User: The target is immunoglobulin-like and fibronectin type III domain-containing protein 1 from Clupeocephala, possibly just one domain: MLLVGIKKKSKVPGVMITQYVEEIPEGKSHPDFTRKPIALTIQEGKLAIFKAICVGEPYPTVTWGRNNGEVTDPEKYQPKFDPNSLEHTLEMPNIKSEQADTYKCFAVNEFGKAVVTVMLNIIEVGYKKKKAQATTETR
The starting design is a 94-residue minibinder: SEVEEEVEEYILFDLTELVFDLVDEAKSLEELLKKVKKQFIKDFKEWAEEEYEDEEDIKKAKKKLKKLKWDDILWALESIAKYLLKEKEEKEKQ

In silico complex, binder last:
């Protein structure tokens, strides 16, 4: 069976979609992300959450990853799934600057895989922050 | 283009900051997300008019604003908004 790679531009900022599809029996389907995360720019120490919904028959296995490390430390990364809404989230409380990266959400079943790629940018404390703002003086 | 890149950077930065800034002014998820959208549109228009001297560049920026898929954007921010509202609610019980 030949896998055909299809790349699609996302209309959501900072998101790219890559799908690998093959010929599929009736009643089955490859994974597809129907709702996608957006890229985030978060001040250090605050909360970031990526959220996605996917479909596929059989329902795909969904995992999160990043380019420059592992998404495994439970104090930094809390993946969750709500079976009623089919929402997959990656919660990242108290974000650290080292967590700035390209993140990926993978959905895989026997008929293909889909990948959503999304950026997390992190602003260090004091940059453009109103309460810590001394912008008019920090020249 | 350069204008499109600068607009995308502004969108990525300002939207999440508004969720954090406005959570204390909202009583529900729906109210918070509506406030974020309304304030972002206001702030974006002001930013574009201050950032660019050329009327054509200002129009490019405002055209990008009109093309935003707000249902997708607000859906993506919903979990952060819910988390913050729950956190606020727990503090008010003390």
């Amino acid at each position: 069976m030949l896998l055909v790679g299809i790349k699609k531009k996302s209309k959501v900022p900072g998101v790219m979609i890559t799908q690998y599809v093959e010929e599929i029996p009736e009643g089955k389907s490859h994974p597809d992300f129907t709702r996608k995360p957006i890229a985030l720019t978060i001040q250090e120490g605050k909360l970031a959450i990526f959220k996605a919904i996917c479909v596929g028959e059989p329902y795909p296995t969904v995992t999160w990853g990043r380019n420059n490390g592992e998404v495994t430390d439970p104090e930094k990364y809390q993946p969750k799934f709500d079976p009623n809404s089919l929402e997959h989230t990656l919660e990242m409380p108290n974000i650290k600057s080292e967590q700035a990266d390209t993140y990926k959400c993978f959905a895989v079943n026997e008929f293909g895989k889909a990948v959503v790629t999304v950026m997390l940018n992190i602003i260090e404390v004091g940059y453009k922050k109103k309460k810590a703002q001394a912008t008019t003086e920090t020249r | 283009s350069e204008v499109e890149e600068e607009v995308e950077e502004y969108i990525l930065f300002d939207l999440t900051e508004l969720v954090f800034d406005l959570v204390d002014e909202a009583k529900s998820l729906e109210e918070l997300l509506k406030k974020v959208k309304k304030q972002f549109i206001k702030d974006f228009k002001e930013w574009a008019e201050e950032e660019y001297e050329d009327e054509e560049d200002i129009k490019k920026a405002k055209k990008k604003l009109k093309k935003l898929k707000w249902d997708d954007i607000l859906w993506a921010l919903e979990s952060i908004a819910k988390y913050l509202l729950k956190e606020k609610e727990e503090k008010e019980k003390q």
Where do they meet?

Expert: The binder's first helix lies against the target's Ala39, Thr41, Ile42, Lys46, Leu47 and Ile123. Its fourth helix covers the target's Arg35, loop residue Ile38, and a strand running from Ile49 to Ile53. All structures and effects here are computed predictions, judged at the interface, rather than measurements.

User: Does changing the binder's Phe13 to Ile and Leu84 to Ile strengthen binding?

Expert: No, predicted binding gets weaker. Phe13, in the first helix, rests on the target's Thr41, Ile123 and Lys128, whereas Ile only grazes that area. Either residue at 84 just brushes the target's Leu47. Lost packing at 13 may be responsible, but the edits aren't separated.

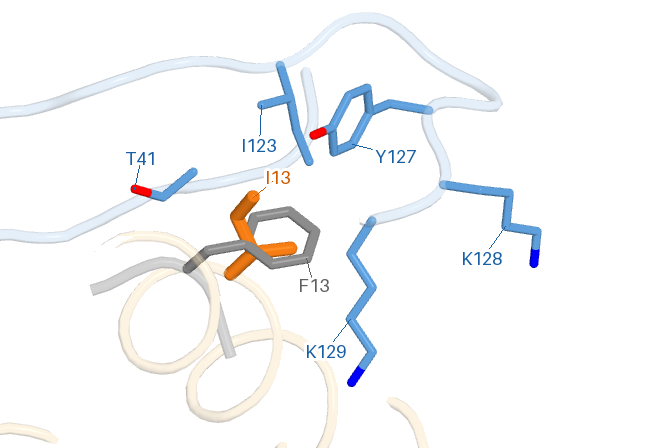
Phe13 to Ile, with the old side chain gray, the new one orange, and target residues including Thr41 and Ile123 blue. Here and below, any dashes link polar atoms that lie close in one sampled model; only those that persist from model to model count as bonds in the text.

User: Is Thr16 to Pro with Ala76 to Asn something I'd regret ordering?

Expert: No, it improves predicted binding. In the first helix, Pro16 stays against the target's Ile42 but gives up threonine's hydrogen bond to the backbone of Thr41, which the binder's Leu12 backbone now engages. In the fourth helix, Ala76 simply rests on the target's Ile38, while Asn also reaches Pro37 and hydrogen-bonds to the backbone of Lys36 and Ile38. An amide suits exposed loop backbone, though neither edit can take sole credit. This mutant becomes the parent sequence.

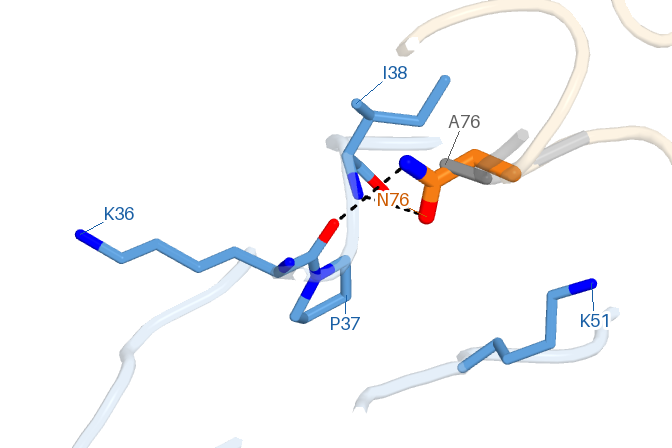
Ala76 to Asn beside the target's Lys36, Pro37 and Ile38.

User: Rate Phe13 to Met as a modification.

Expert: Neutral, most likely. Met trades the ring's contact with the target's Thr41 for Ile123, Tyr127 and Lys129, which may offset losing the binder's Leu12 backbone bond and Glu17's salt bridge to the target's Lys46.

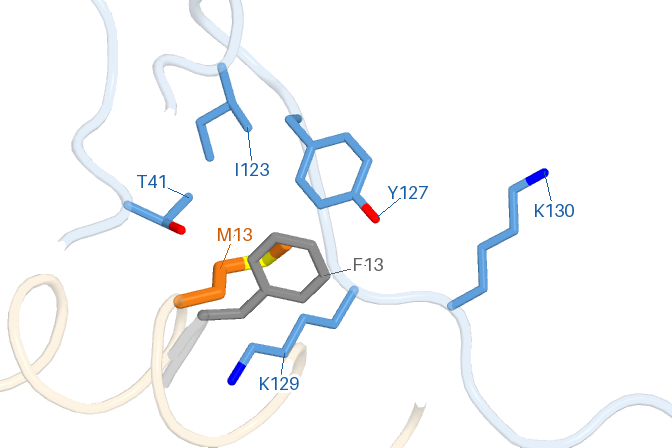
Phe13 to Met near the target's Thr41, Ile123, Tyr127 and Lys129.

User: I only have budget for mutants that improve binding. Does Asp72 to Ala qualify?

Expert: It doesn't; predicted binding is flat. Ala removes the fourth helix's salt bridge to the target's Arg35, suggesting that this pairing adds little.

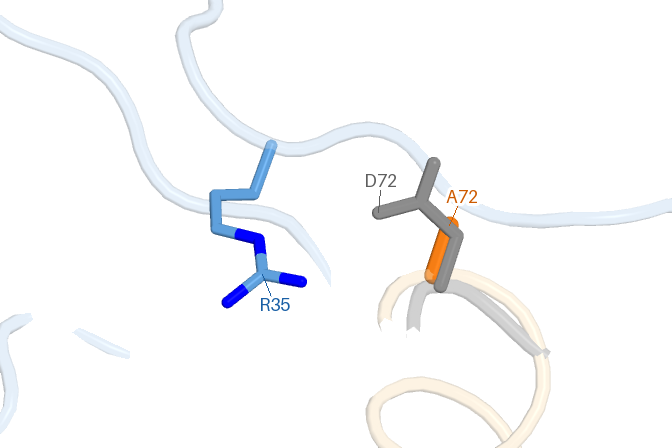
Asp72 to Ala opposite the target's Arg35.

User: Does Phe20 to Trp strengthen binding?

Expert: No, it is predicted to weaken. Both rings pack from the first helix onto the target's Lys46 and Leu47. The binder's Glu17 salt bridge and Leu12 backbone pairing are disrupted, but that also happens with Met13, so the contacts don't fully explain the drop.

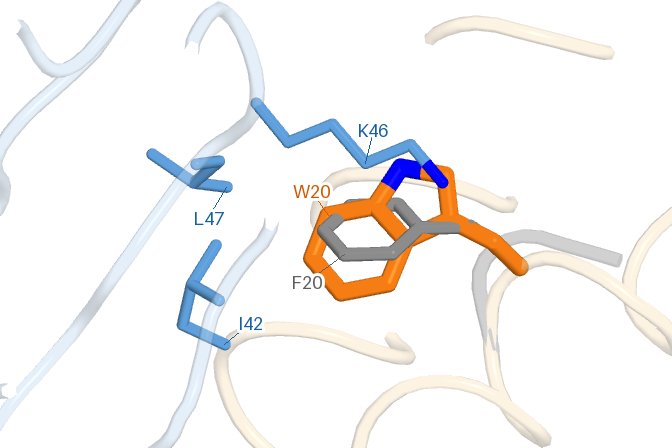
Phe20 to Trp beside the target's Ile42, Lys46 and Leu47.

User: Would I regret ordering Phe13 to Tyr?

Expert: Not really; modelled binding is about unchanged. Tyr keeps an aromatic ring on the target's Thr41 and also touches Ile123 and Lys129, while the binder's Leu12 loses its backbone pairing.

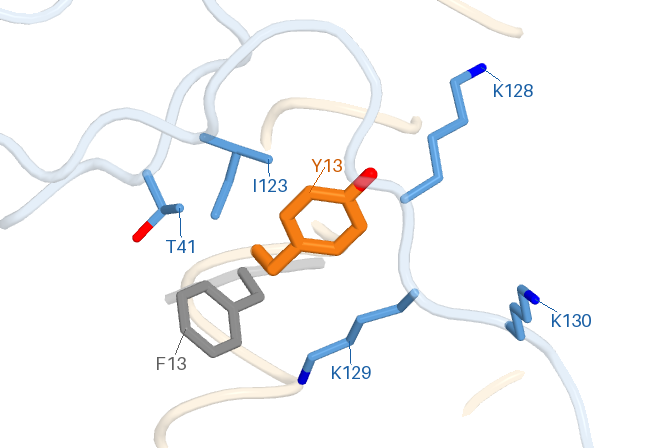
Phe13 to Tyr near the target's Thr41, Ile123 and Lys129.

User: How do you rate Leu12 to Gln?

Expert: Beneficial, according to the prediction. Both of these first-helix residues lie on the target's Ala39 and bond backbone to backbone with Thr41, so the contacts don't account for the gain. Perhaps a polar side chain suits this spot better. The parent sequence now carries Gln12, Pro16 and Asn76.

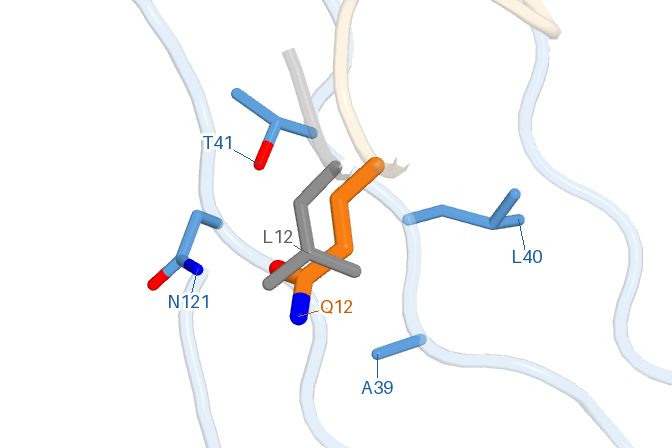
Leu12 to Gln beside the target's Ala39, Leu40 and Thr41.

User: Does Asp72 to Glu earn a place in my budget?

Expert: It doesn't; computed binding is flat. The longer acid makes the same salt bridge with the target's Arg35.

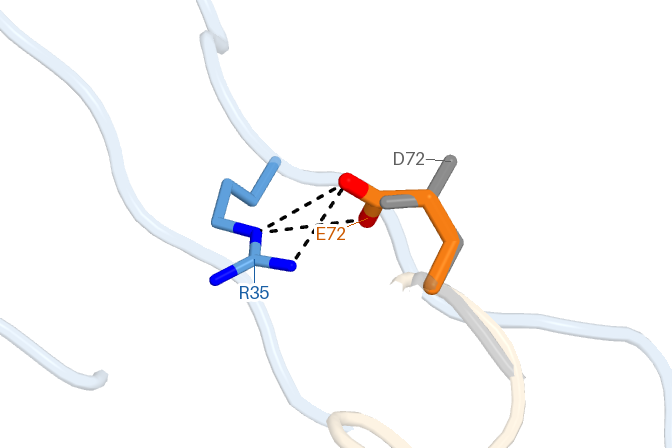
Asp72 to Glu facing the target's Arg35.

User: Does Lys62 to Leu together with Asp72 to Glu strengthen binding?

Expert: No, predicted binding stays about the same. Position 62, in the third helix, has no lasting contact with the target as Lys or Leu, and Glu72 again pairs with the target's Arg35.

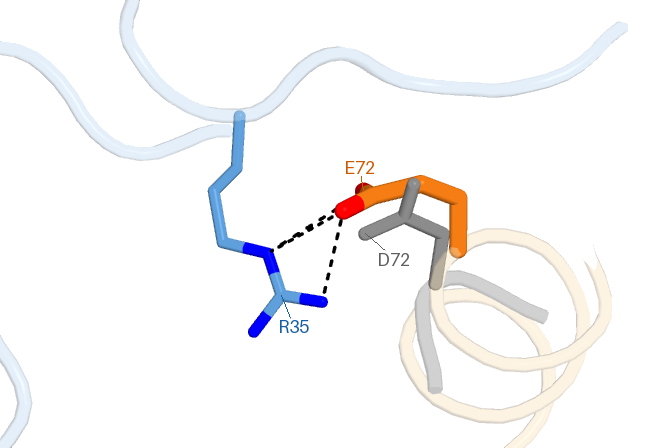
The Asp72 to Glu edit of this mutant, with the target's Arg35.

User: Would I regret Phe13 to Met with Asp72 to Glu?

Expert: Not really; expect similar binding. Met keeps Phe13's packing on the target's Thr41 and Ile123, though not Lys129. Glu72 preserves its salt bridge, while the binder's Glu17 again loses its own at no apparent cost.

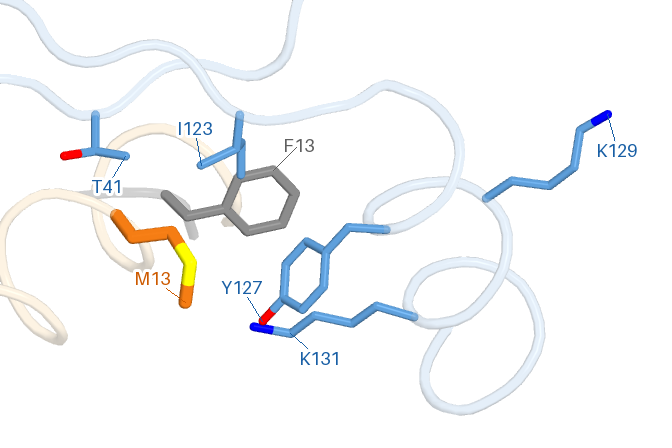
Phe13 to Met near the target's Thr41, Ile123 and Lys129.

User: Rate Asn76 to Tyr.

Expert: Very harmful, most likely. Tyr still leans on the target's Ile38, but loses Pro37 and the hydrogen bonds to the loop backbone. That suggests the loop rewards a compact polar partner that a bulky ring cannot replace.

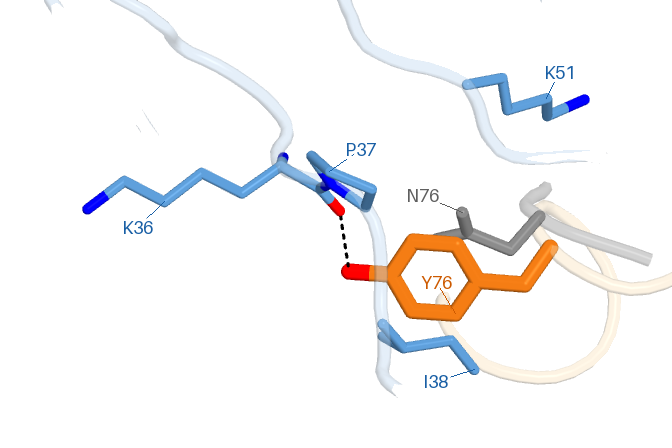
Asn76 to Tyr against the target's Lys36, Pro37 and Ile38.

User: On my budget, does Phe20 to Asn qualify?

Expert: It doesn't; predicted binding is level. Phe covers the target's Ile42, Lys46 and Leu47, while Asn hardly reaches Lys46. Evidently that packing is more dispensable than it looks.

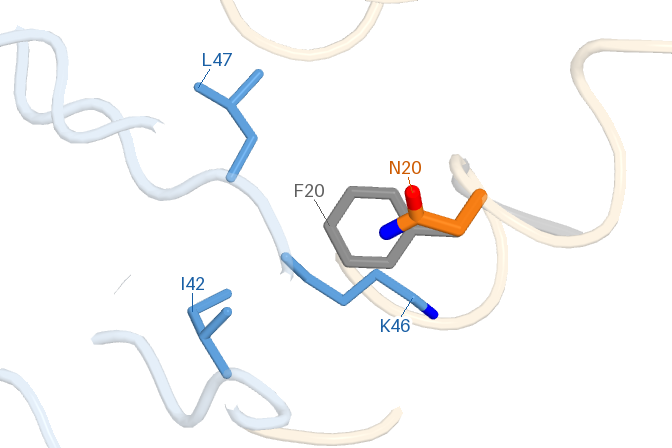
Phe20 to Asn near the target's Ile42, Lys46 and Leu47.

User: Does Ile80 to Gly strengthen binding?

Expert: No, predicted binding gets far weaker. Ile80 packs from the fourth helix onto the target's Ile49, which Gly scarcely touches. The binder shifts position, its Phe20 and Leu84 leave the target's Leu47, and its Tyr83 leaves Ile49. Ile80 probably seats this hydrophobic cluster, and glycine may also loosen the helix.

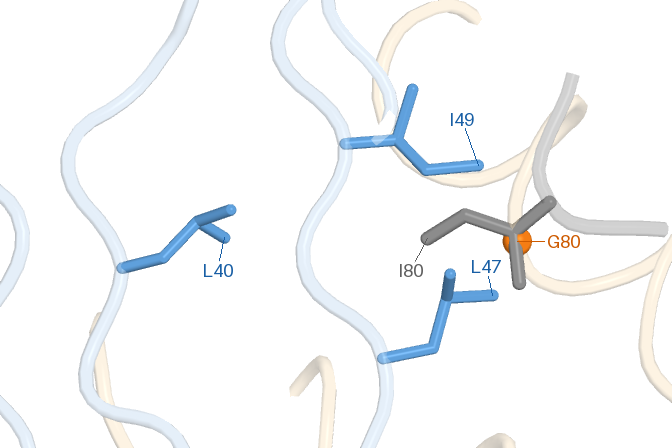
Ile80 to Gly by the target's Leu40, Leu47 and Ile49.

User: Is Tyr83 to Ile an order I'd regret?

Expert: Not really; modelled binding barely moves. Tyr83, in the fourth helix, spans the target's Leu47, Ile49 and Glu91. Ile keeps only Leu47, and the binder's Leu84 loses its contact there, so the ring's wider reach seems optional.

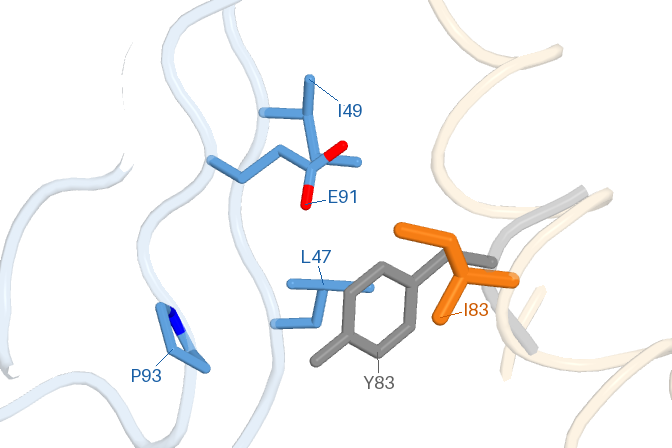
Tyr83 to Ile near the target's Leu47, Ile49 and Glu91.

User: What is your rating of Ile73 to Val?

Expert: Neutral, most likely. Either side chain at this fourth-helix position only skims the target's Ile38, so shortening it gives up little.

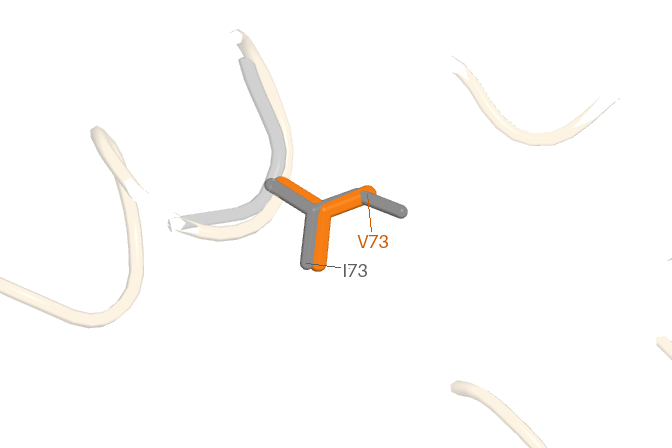
Ile73 to Val, with no target residue near enough to draw.

User: Does Ile80 to Arg qualify for my budget?

Expert: It doesn't; predicted binding falls sharply. Arg hydrogen-bonds to the backbone of the target's Leu47 but abandons Ile49, and the binder's Phe20 and Leu84 lose packing too. As with Gly, the likely cause is losing a hydrophobic anchor, and the new hydrogen bond doesn't compensate.

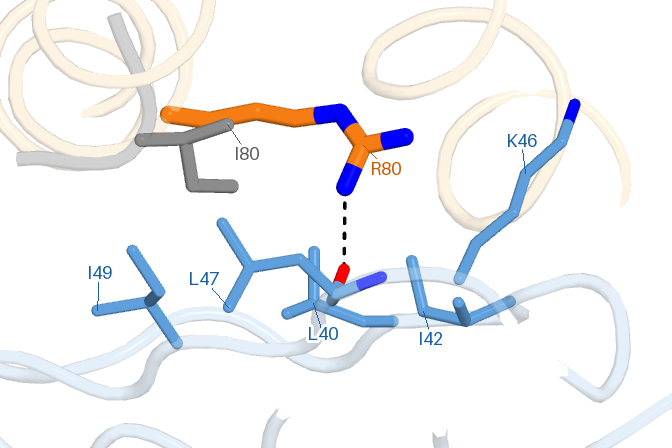
Ile80 to Arg among the target's Leu40, Leu47 and Ile49.

User: Does Tyr10 to Trp with Phe20 to Glu strengthen binding?

Expert: No, it is predicted to be far weaker. In the first helix, Trp10 reaches the target's Lys131, where Tyr makes no lasting contact. Glu20 leaves the target's Ile42 and Leu47 and takes over the Lys46 salt bridge from the binder's Glu17, while the binder's Tyr83 slips off Ile49 and Glu91. Since Asn20 is tolerated, losing the ring is an unlikely sole cause. A charge beside hydrophobic residues could be at fault, but so could Trp10.

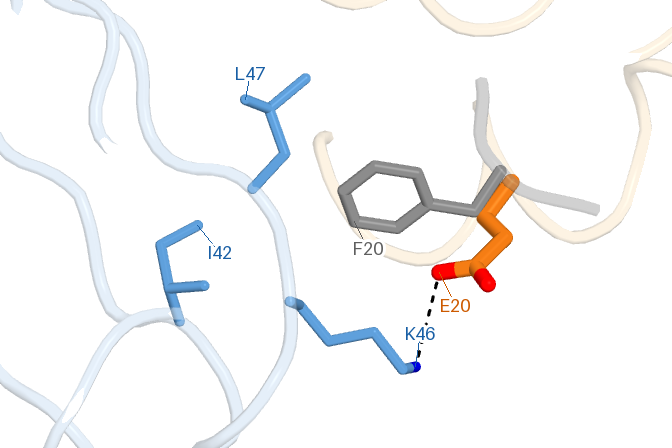
Phe20 to Glu beside the target's Ile42, Lys46 and Leu47.

User: Which design comes out best, and what does this target want?

Expert: The best carries Leu12 to Gln, Thr16 to Pro and Ala76 to Asn, and is predicted to bind far better than the start, with a confidently modelled interface: SEVEEEVEEYIQFDLPELVFDLVDEAKSLEELLKKVKKQFIKDFKEWAEEEYEDEEDIKKAKKKLKKLKWDDILWNLESIAKYLLKEKEEKEKQ

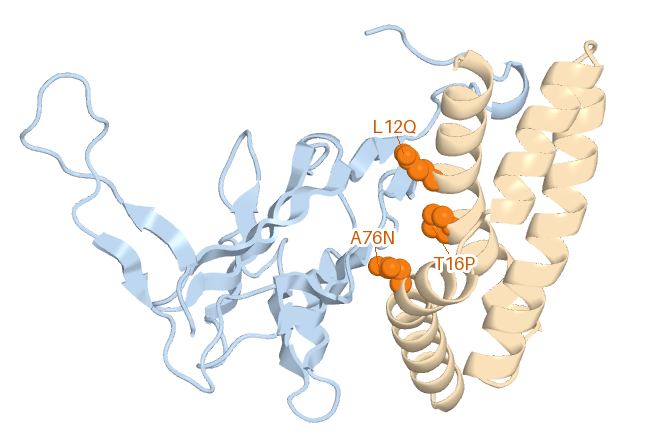
The final complex, with the target pale blue, the binder pale orange, and side chains that differ from the start as orange spheres.

The predictions favor a hydrophobic side chain such as Ile at binder position 80, against the target's Ile49, and a compact hydrogen-bonding Asn at 76, against the backbone of Lys36 and Ile38. In the first helix they favor Gln over Leu at 12 and a large side chain at 13, where Phe, Tyr and Met perform alike. Pro16 fits against the target's Ile42, though its own contribution is unknown. The binder's Trp75 makes broad contact around the target's Lys51, but no edit tests it.

Binder positions 72, 73 and 83 tolerate the edits tried, and 20 accepts Asn. The predictions argue against Gly or Arg at 80, Tyr at 76, Trp at 20, and the combinations of Ile13 with Ile84 and Trp10 with Glu20.